Student: A leucine sits in an exposed strand of the target, the small ribosomal subunit protein bS6 from Bacillota. How does our nanobody meet it?

Target: MAKVNAKYEAMVVFSLAKGEDAVKELIEKFKAQIEENATLESVDESWGKRKLAYPINDELDGYYVIYTFESTPAYPAEFTRKVNITDGVLRSLVTVK

Starting nanobody, numbered sequentially: QVQLVESGGGLVQAGGSLRLACIASGRTDSIYIMAWFRQAPGKEREFVAAISRSGDNTYYGESVKGRFTISRDNAKNTVYLQMNRLKPEDTAVYFCAAGKVVFFTDLPEEVLDFWGQGTQVTVSS

Predicted starting complex, target first:
Amino acid sequence: MAKVNAKYEAMVVFSLAKGEDAVKELIEKFKAQIEENATLESVDESWGKRKLAYPINDELDGYYVIYTFESTPAYPAEFTRKVNITDGVLRSLVTVK
Amino acid sequence: QVQLVESGGGLVQAGGSLRLACIASGRTDSIYIMAWFRQAPGKEREFVAAISRSGDNTYYGESVKGRFTISRDNAKNTVYLQMNRLKPEDTAVYFCAAGKVVFFTDLPEEVLDFWGQGTQVTVSS
């Protein structure tokens, strides 16, 4: 049985505490990581700055980015691991499309 | 096309234990995560625990870590929540939920596609 690539959607909510330039650097960091490990299909910033349903680390807003990519099932675990150790990420969530 | 049915709720004294079950039926091959949420009167729904399809990844809310254990029986399409050392603060309606999430730092209820009707858990002092 061959390993099957699937399409994944990763929503990452970035902290605005260090400003919008810091957010842009993180957006590009994760874009590059996905490009190295998967087939990136899109980076959607149209949600942008939004009010959080609940404060996270006393922050009331976050910057939403949606990455869509195709990869093996192993990469979403690695993606999430890297996100979890990154300062400036408030929330992340990966779904199968 | 997925139905989730919870069972196992009831009344228990503080310090006691209960085991909840959530049986999934229908198109269960589309489920990647199963989770428990709870809602106490007058409060927002709160994440309790989640388990991946394989059973290899489990997640717990801070208020229940060390007291609750989530597990699954794939042959029965059933997820269990073992609740030990129950406190009056655990009193709530417990909901089973499911969706296509594979990884998360936290799990907002809005991303879960399927929900059960809930089962009442009441912990007396």

Tutor: Its CDR3 loop pairs backbones with target Ser92, Val94 and Val96, while several side chains gather around that leucine, Leu93. All structures and outcomes here are computed, from comparisons of predicted interfaces, and none is measured. Each mutant is judged against the template, the best design so far.

Student: Every edit is in the nanobody, then. What about threonine in place of Val102 and tyrosine in place of Phe104? The originals touch target Val94 and Leu93, respectively.

Tutor: The modelled interface deteriorates, leaving no reliable pose. Both edits put hydroxyls near greasy surfaces, which may be costly.

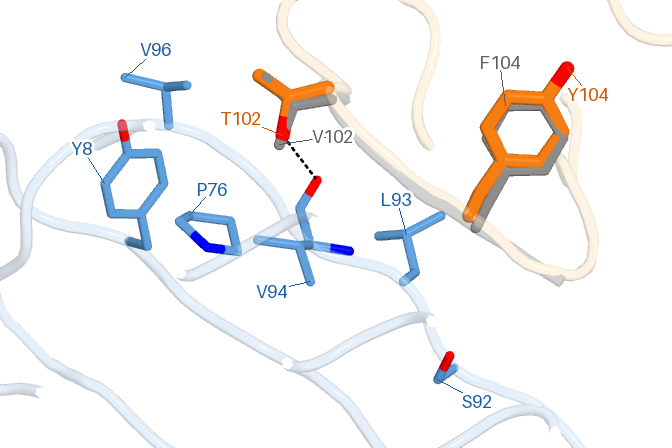
Threonine in place of Val102 and tyrosine in place of Phe104 near target Val94 and Leu93, with old side chains gray, new ones orange and target residues blue. Dashes in these pictures mark polar contacts in a single prediction; the text follows the consensus of the predictions, so the two can differ.

Student: And threonine in place of Val102 with leucine in place of Tyr32, whose CDR1 ring rests on target Val96?

Tutor: Predicted binding weakens, and the placement is uncertain. Threonine is common to both mutants, but neither isolates it.

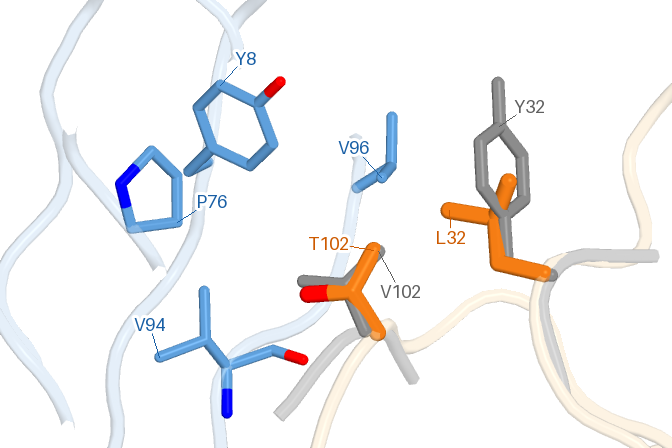
Threonine in place of Val102 and leucine in place of Tyr32, overlaid on the template's pose near target Val94 and Val96.

Student: Leucine in place of Val101, which lies against target Leu93 and Thr95?

Tutor: The mutant is less likely to bind, by the model, and has no dependable pose. Valine's compact, branched shape may suit strand pairing better.

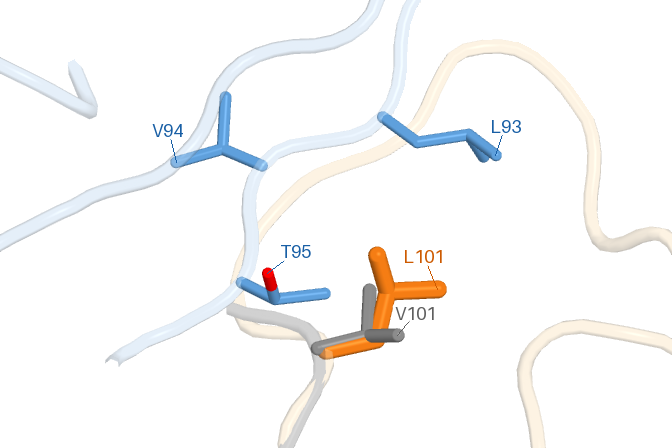
Leucine in place of Val101, near target Leu93 and Thr95.

Student: Tyrosine in place of Phe104, beside target Leu93, with valine in place of Thr105, which hydrogen-bonds to target Ser92's backbone?

Tutor: The modelled interface deteriorates and no clear pose emerges. Valine lacks threonine's hydrogen-bonding hydroxyl, though the tyrosine could also be responsible.

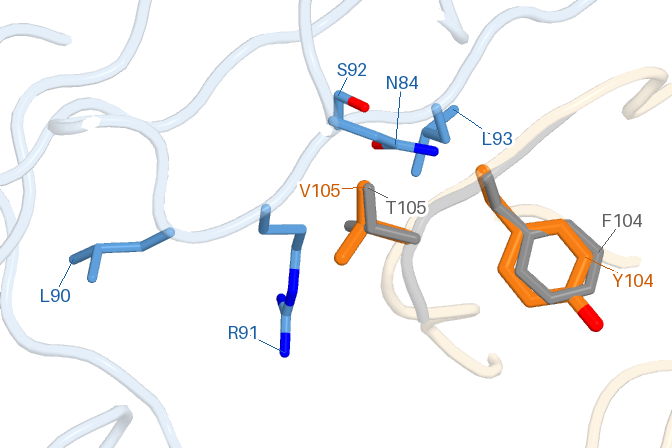
Tyrosine in place of Phe104 and valine in place of Thr105, near target Ser92 and Leu93.

Student: Phe103 leans on the target helix at Pro76, Ala77 and Thr80. What about leucine in place of Phe103, plus asparagine in place of Thr105, the partner of target Ser92?

Tutor: Weaker binding is predicted. With paired edits and no trustworthy pose, the cause stays open.

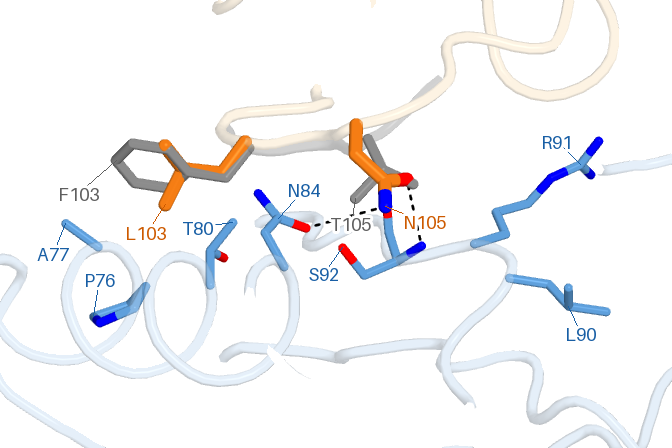
Leucine in place of Phe103 and asparagine in place of Thr105, near target Pro76, Thr80 and Ser92.

Student: Tryptophan in place of Val101, over target Leu93 and Thr95?

Tutor: By the model, binding becomes less likely, and the pose is unresolved. Together with leucine, this suggests limited room there.

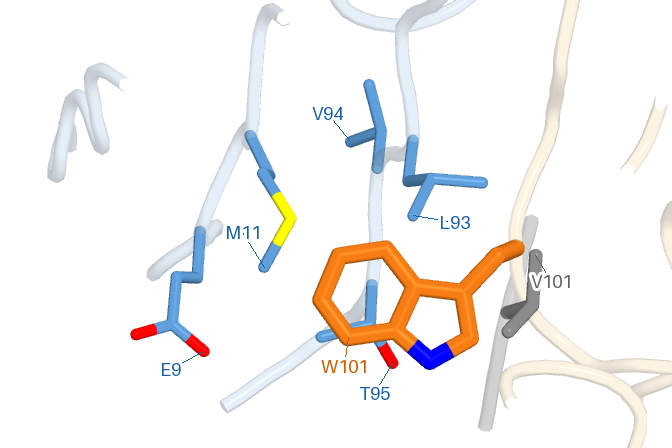
Tryptophan in place of Val101, near target Met11, Leu93 and Thr95.

Student: Glycine in place of Thr105, the residue bonded to target Ser92?

Tutor: The modelled interface deteriorates, with no settled pose. Glycine removes the side-chain hydrogen bond and probably loosens the loop.

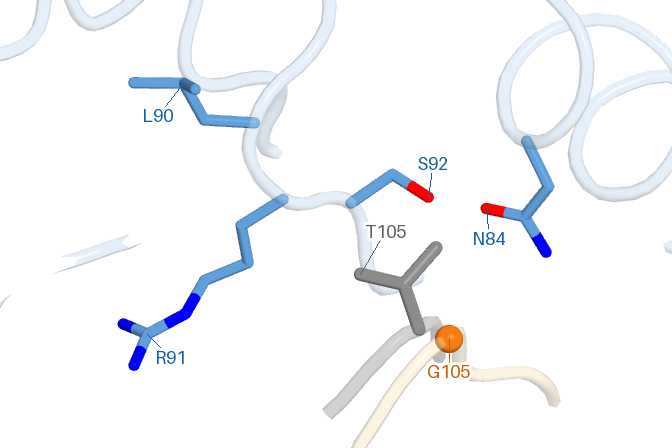
Glycine in place of Thr105, near target Asn84 and Ser92.

Student: Serine in place of Phe103, the ring against the target helix?

Tutor: This mutant is predicted to bind more tightly and becomes the template. Serine hydrogen-bonds to target Thr80 and the backbone of Pro76, keeping the backbone pairing with Val94. Nanobody Val102 gains contact with target Pro76, while Val101 loses target Thr95. A small hydroxyl-bearing residue seems to satisfy polar groups that the ring could only cover.

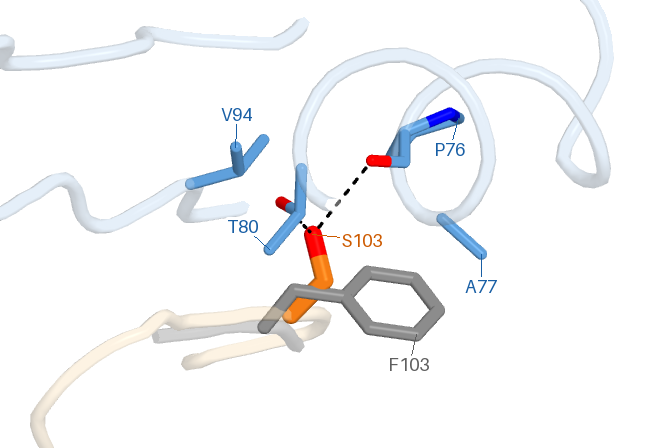
Serine in place of Phe103, near target Pro76, Thr80 and Val94.

Student: Asparagine in place of Thr105 alone? The threonine now touches target Asn84 as well as Ser92.

Tutor: Predicted binding is essentially unchanged, so threonine stays. Asparagine preserves the bonds to target Ser92, hydrogen-bonds to Asn84 and contacts Arg91. Either small polar residue apparently serves.

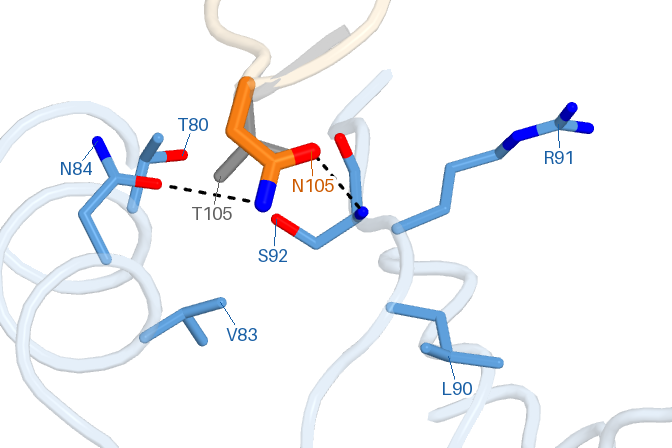
Asparagine in place of Thr105, near target Asn84, Arg91 and Ser92.

Student: Glutamine in place of Val102, which touches target Tyr8, Pro76 and Val94, with glycine in place of Ser103, which bonds to the helix?

Tutor: The modelled interface deteriorates sharply, and no credible pose remains. A polar amide in a greasy patch and the missing hydroxyl could each contribute.

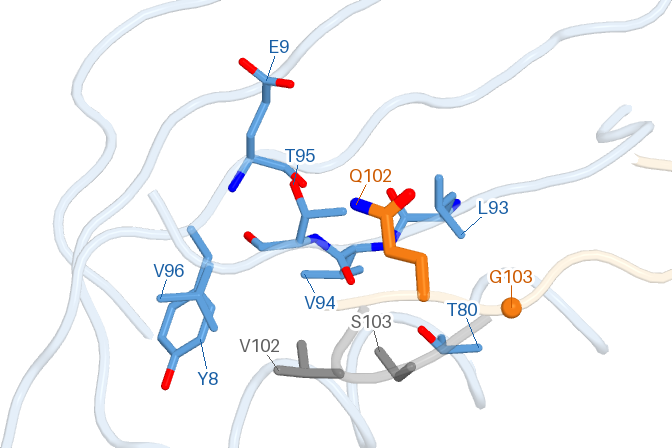
Glutamine in place of Val102 and glycine in place of Ser103, overlaid on the template's pose near target Tyr8, Thr80 and Val94.

Student: Aspartate in place of Phe104, which covers target Leu93?

Tutor: Binding is predicted to be far weaker, with no convincing placement. A charged carboxylate is probably a poor partner for leucine.

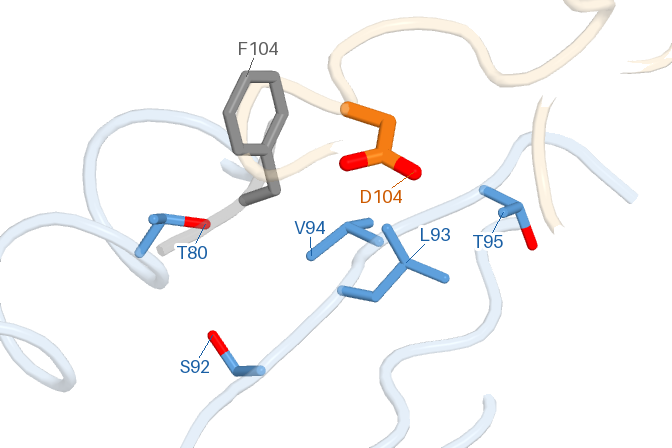
Aspartate in place of Phe104, overlaid on the template's pose near target Leu93.

Student: Tyrosine in place of Leu107, which only grazes target Leu93?

Tutor: The mutant is much less likely to bind, by the model, and its pose is unclear. So light a contact doesn't explain that; perhaps leucine supports the loop's shape.

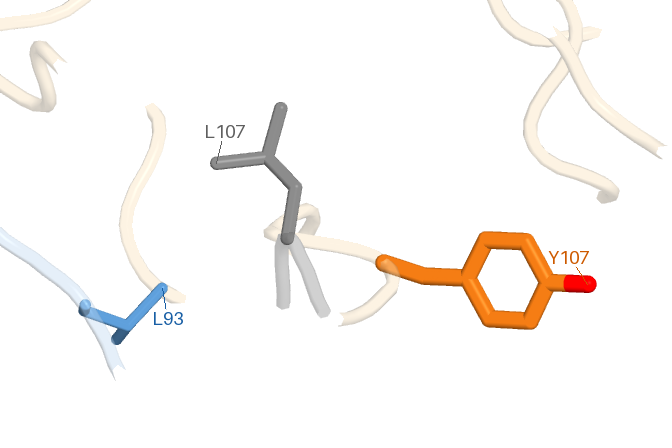
Tyrosine in place of Leu107, near target Leu93.

Student: Leucine in place of Phe104 and isoleucine in place of Leu107, both neighbours of target Leu93?

Tutor: The modelled interface deteriorates greatly, without a reliable pose. Both replacements are hydrophobic, so shape seems to matter at one position or both.

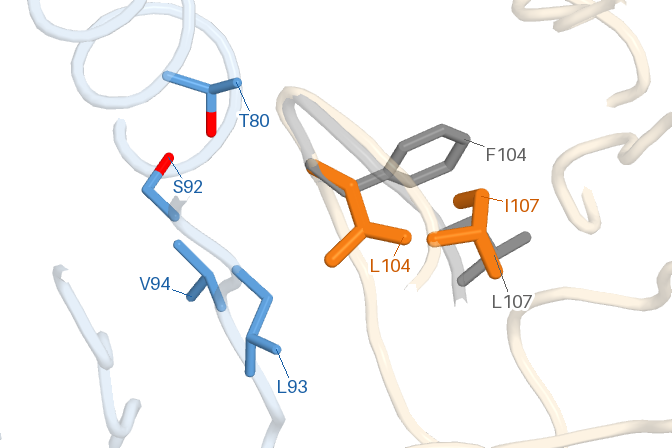
Leucine in place of Phe104 and isoleucine in place of Leu107, near target Leu93.

Student: Arginine in place of Lys100 and phenylalanine in place of Asp106? The lysine pairs backbones with target Val96; the aspartate hydrogen-bonds to target Tyr54 and forms a salt bridge with Arg91.

Tutor: Tighter binding is predicted, and both edits enter the template. Arginine adds a hydrogen bond to target Val96's backbone and lies against that residue. Phenylalanine gives up the polar bonds but rests on target Arg91. Exposed salt bridges often contribute little, so packing may compensate, but neither edit can be credited alone.

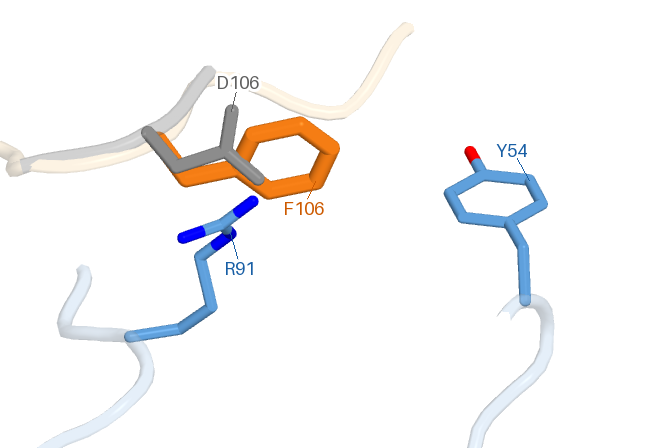
Phenylalanine in place of Asp106, near target Tyr54 and Arg91.

Student: Valine in place of Ser103, the hydrogen-bonding partner of target Pro76 and Thr80?

Tutor: Predicted binding weakens, so serine stays. Valine touches target Pro76, Thr80 and Val94 but cannot make serine's side-chain bonds. Nanobody Val101 loses target Leu93 and Val102 loses Pro76, although Val102 and Phe106 gain contacts elsewhere. The hydroxyl seems worth more than extra packing.

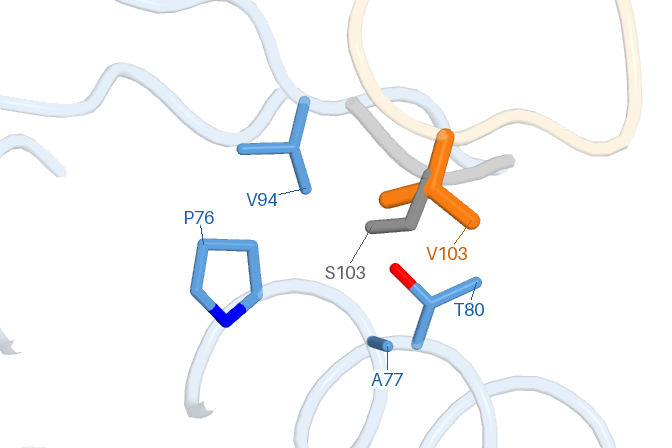
Valine in place of Ser103, near target Pro76, Thr80 and Val94.

Student: Glutamate in place of Arg53, a CDR2 residue with no consistent target contact, and phenylalanine in place of Val111, which touches target Leu93?

Tutor: The modelled interface improves, and both edits are kept. Phenylalanine holds on to target Leu93 and reaches Met11, plausibly extending the hydrophobic patch. Glutamate also makes no lasting contact, though an indirect contribution cannot be excluded.

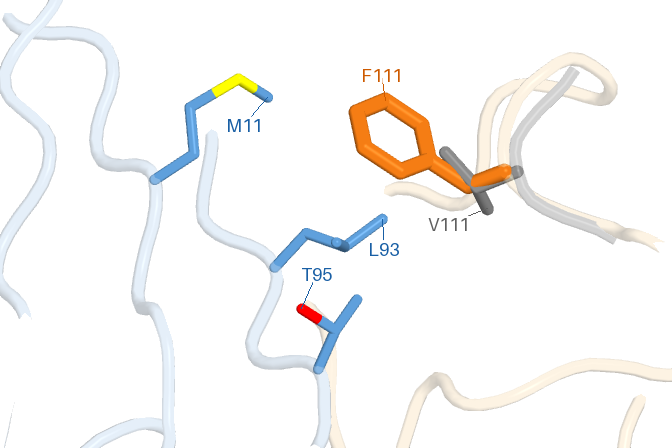
Phenylalanine in place of Val111, near target Met11 and Leu93.

Student: Which design is best overall?

Tutor: That last mutant, carrying Glu53, Arg100, Ser103, Phe106 and Phe111. It is predicted to bind far more tightly than the starting nanobody, though confidence in its interface is only moderate.

Final nanobody: QVQLVESGGGLVQAGGSLRLACIASGRTDSIYIMAWFRQAPGKEREFVAAISESGDNTYYGESVKGRFTISRDNAKNTVYLQMNRLKPEDTAVYFCAAGRVVSFTFLPEEFLDFWGQGTQVTVSS

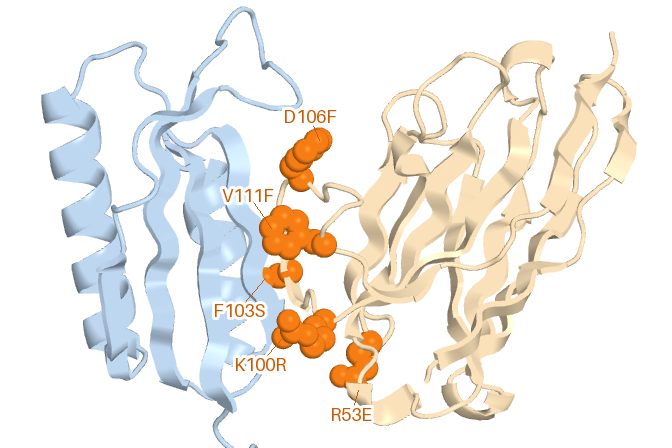
The final complex, with the target pale blue, the nanobody pale orange and side chains that differ from the start as orange spheres.

Student: So what does this target want?

Tutor: The predictions favor a CDR3 paired along target Ser92 to Val96, with compact valines at nanobody positions 101 and 102. Around target Leu93 they favor Phe104, Leu107 and a Phe111 that reaches Met11. Position 103 suits a small hydroxyl facing the target helix, and 105 a small polar side chain bonding to target Ser92. Nanobody Arg100 by target Val96 and Phe106 by target Tyr54 and Arg91 are supported only as a pair, as are Phe111 and Glu53.

They disfavor larger residues at 101, charge at 104, glycine at 105, tyrosine at 107 and purely hydrophobic side chains at 103. Polar residues at 102 also look risky, though they appear only alongside other edits.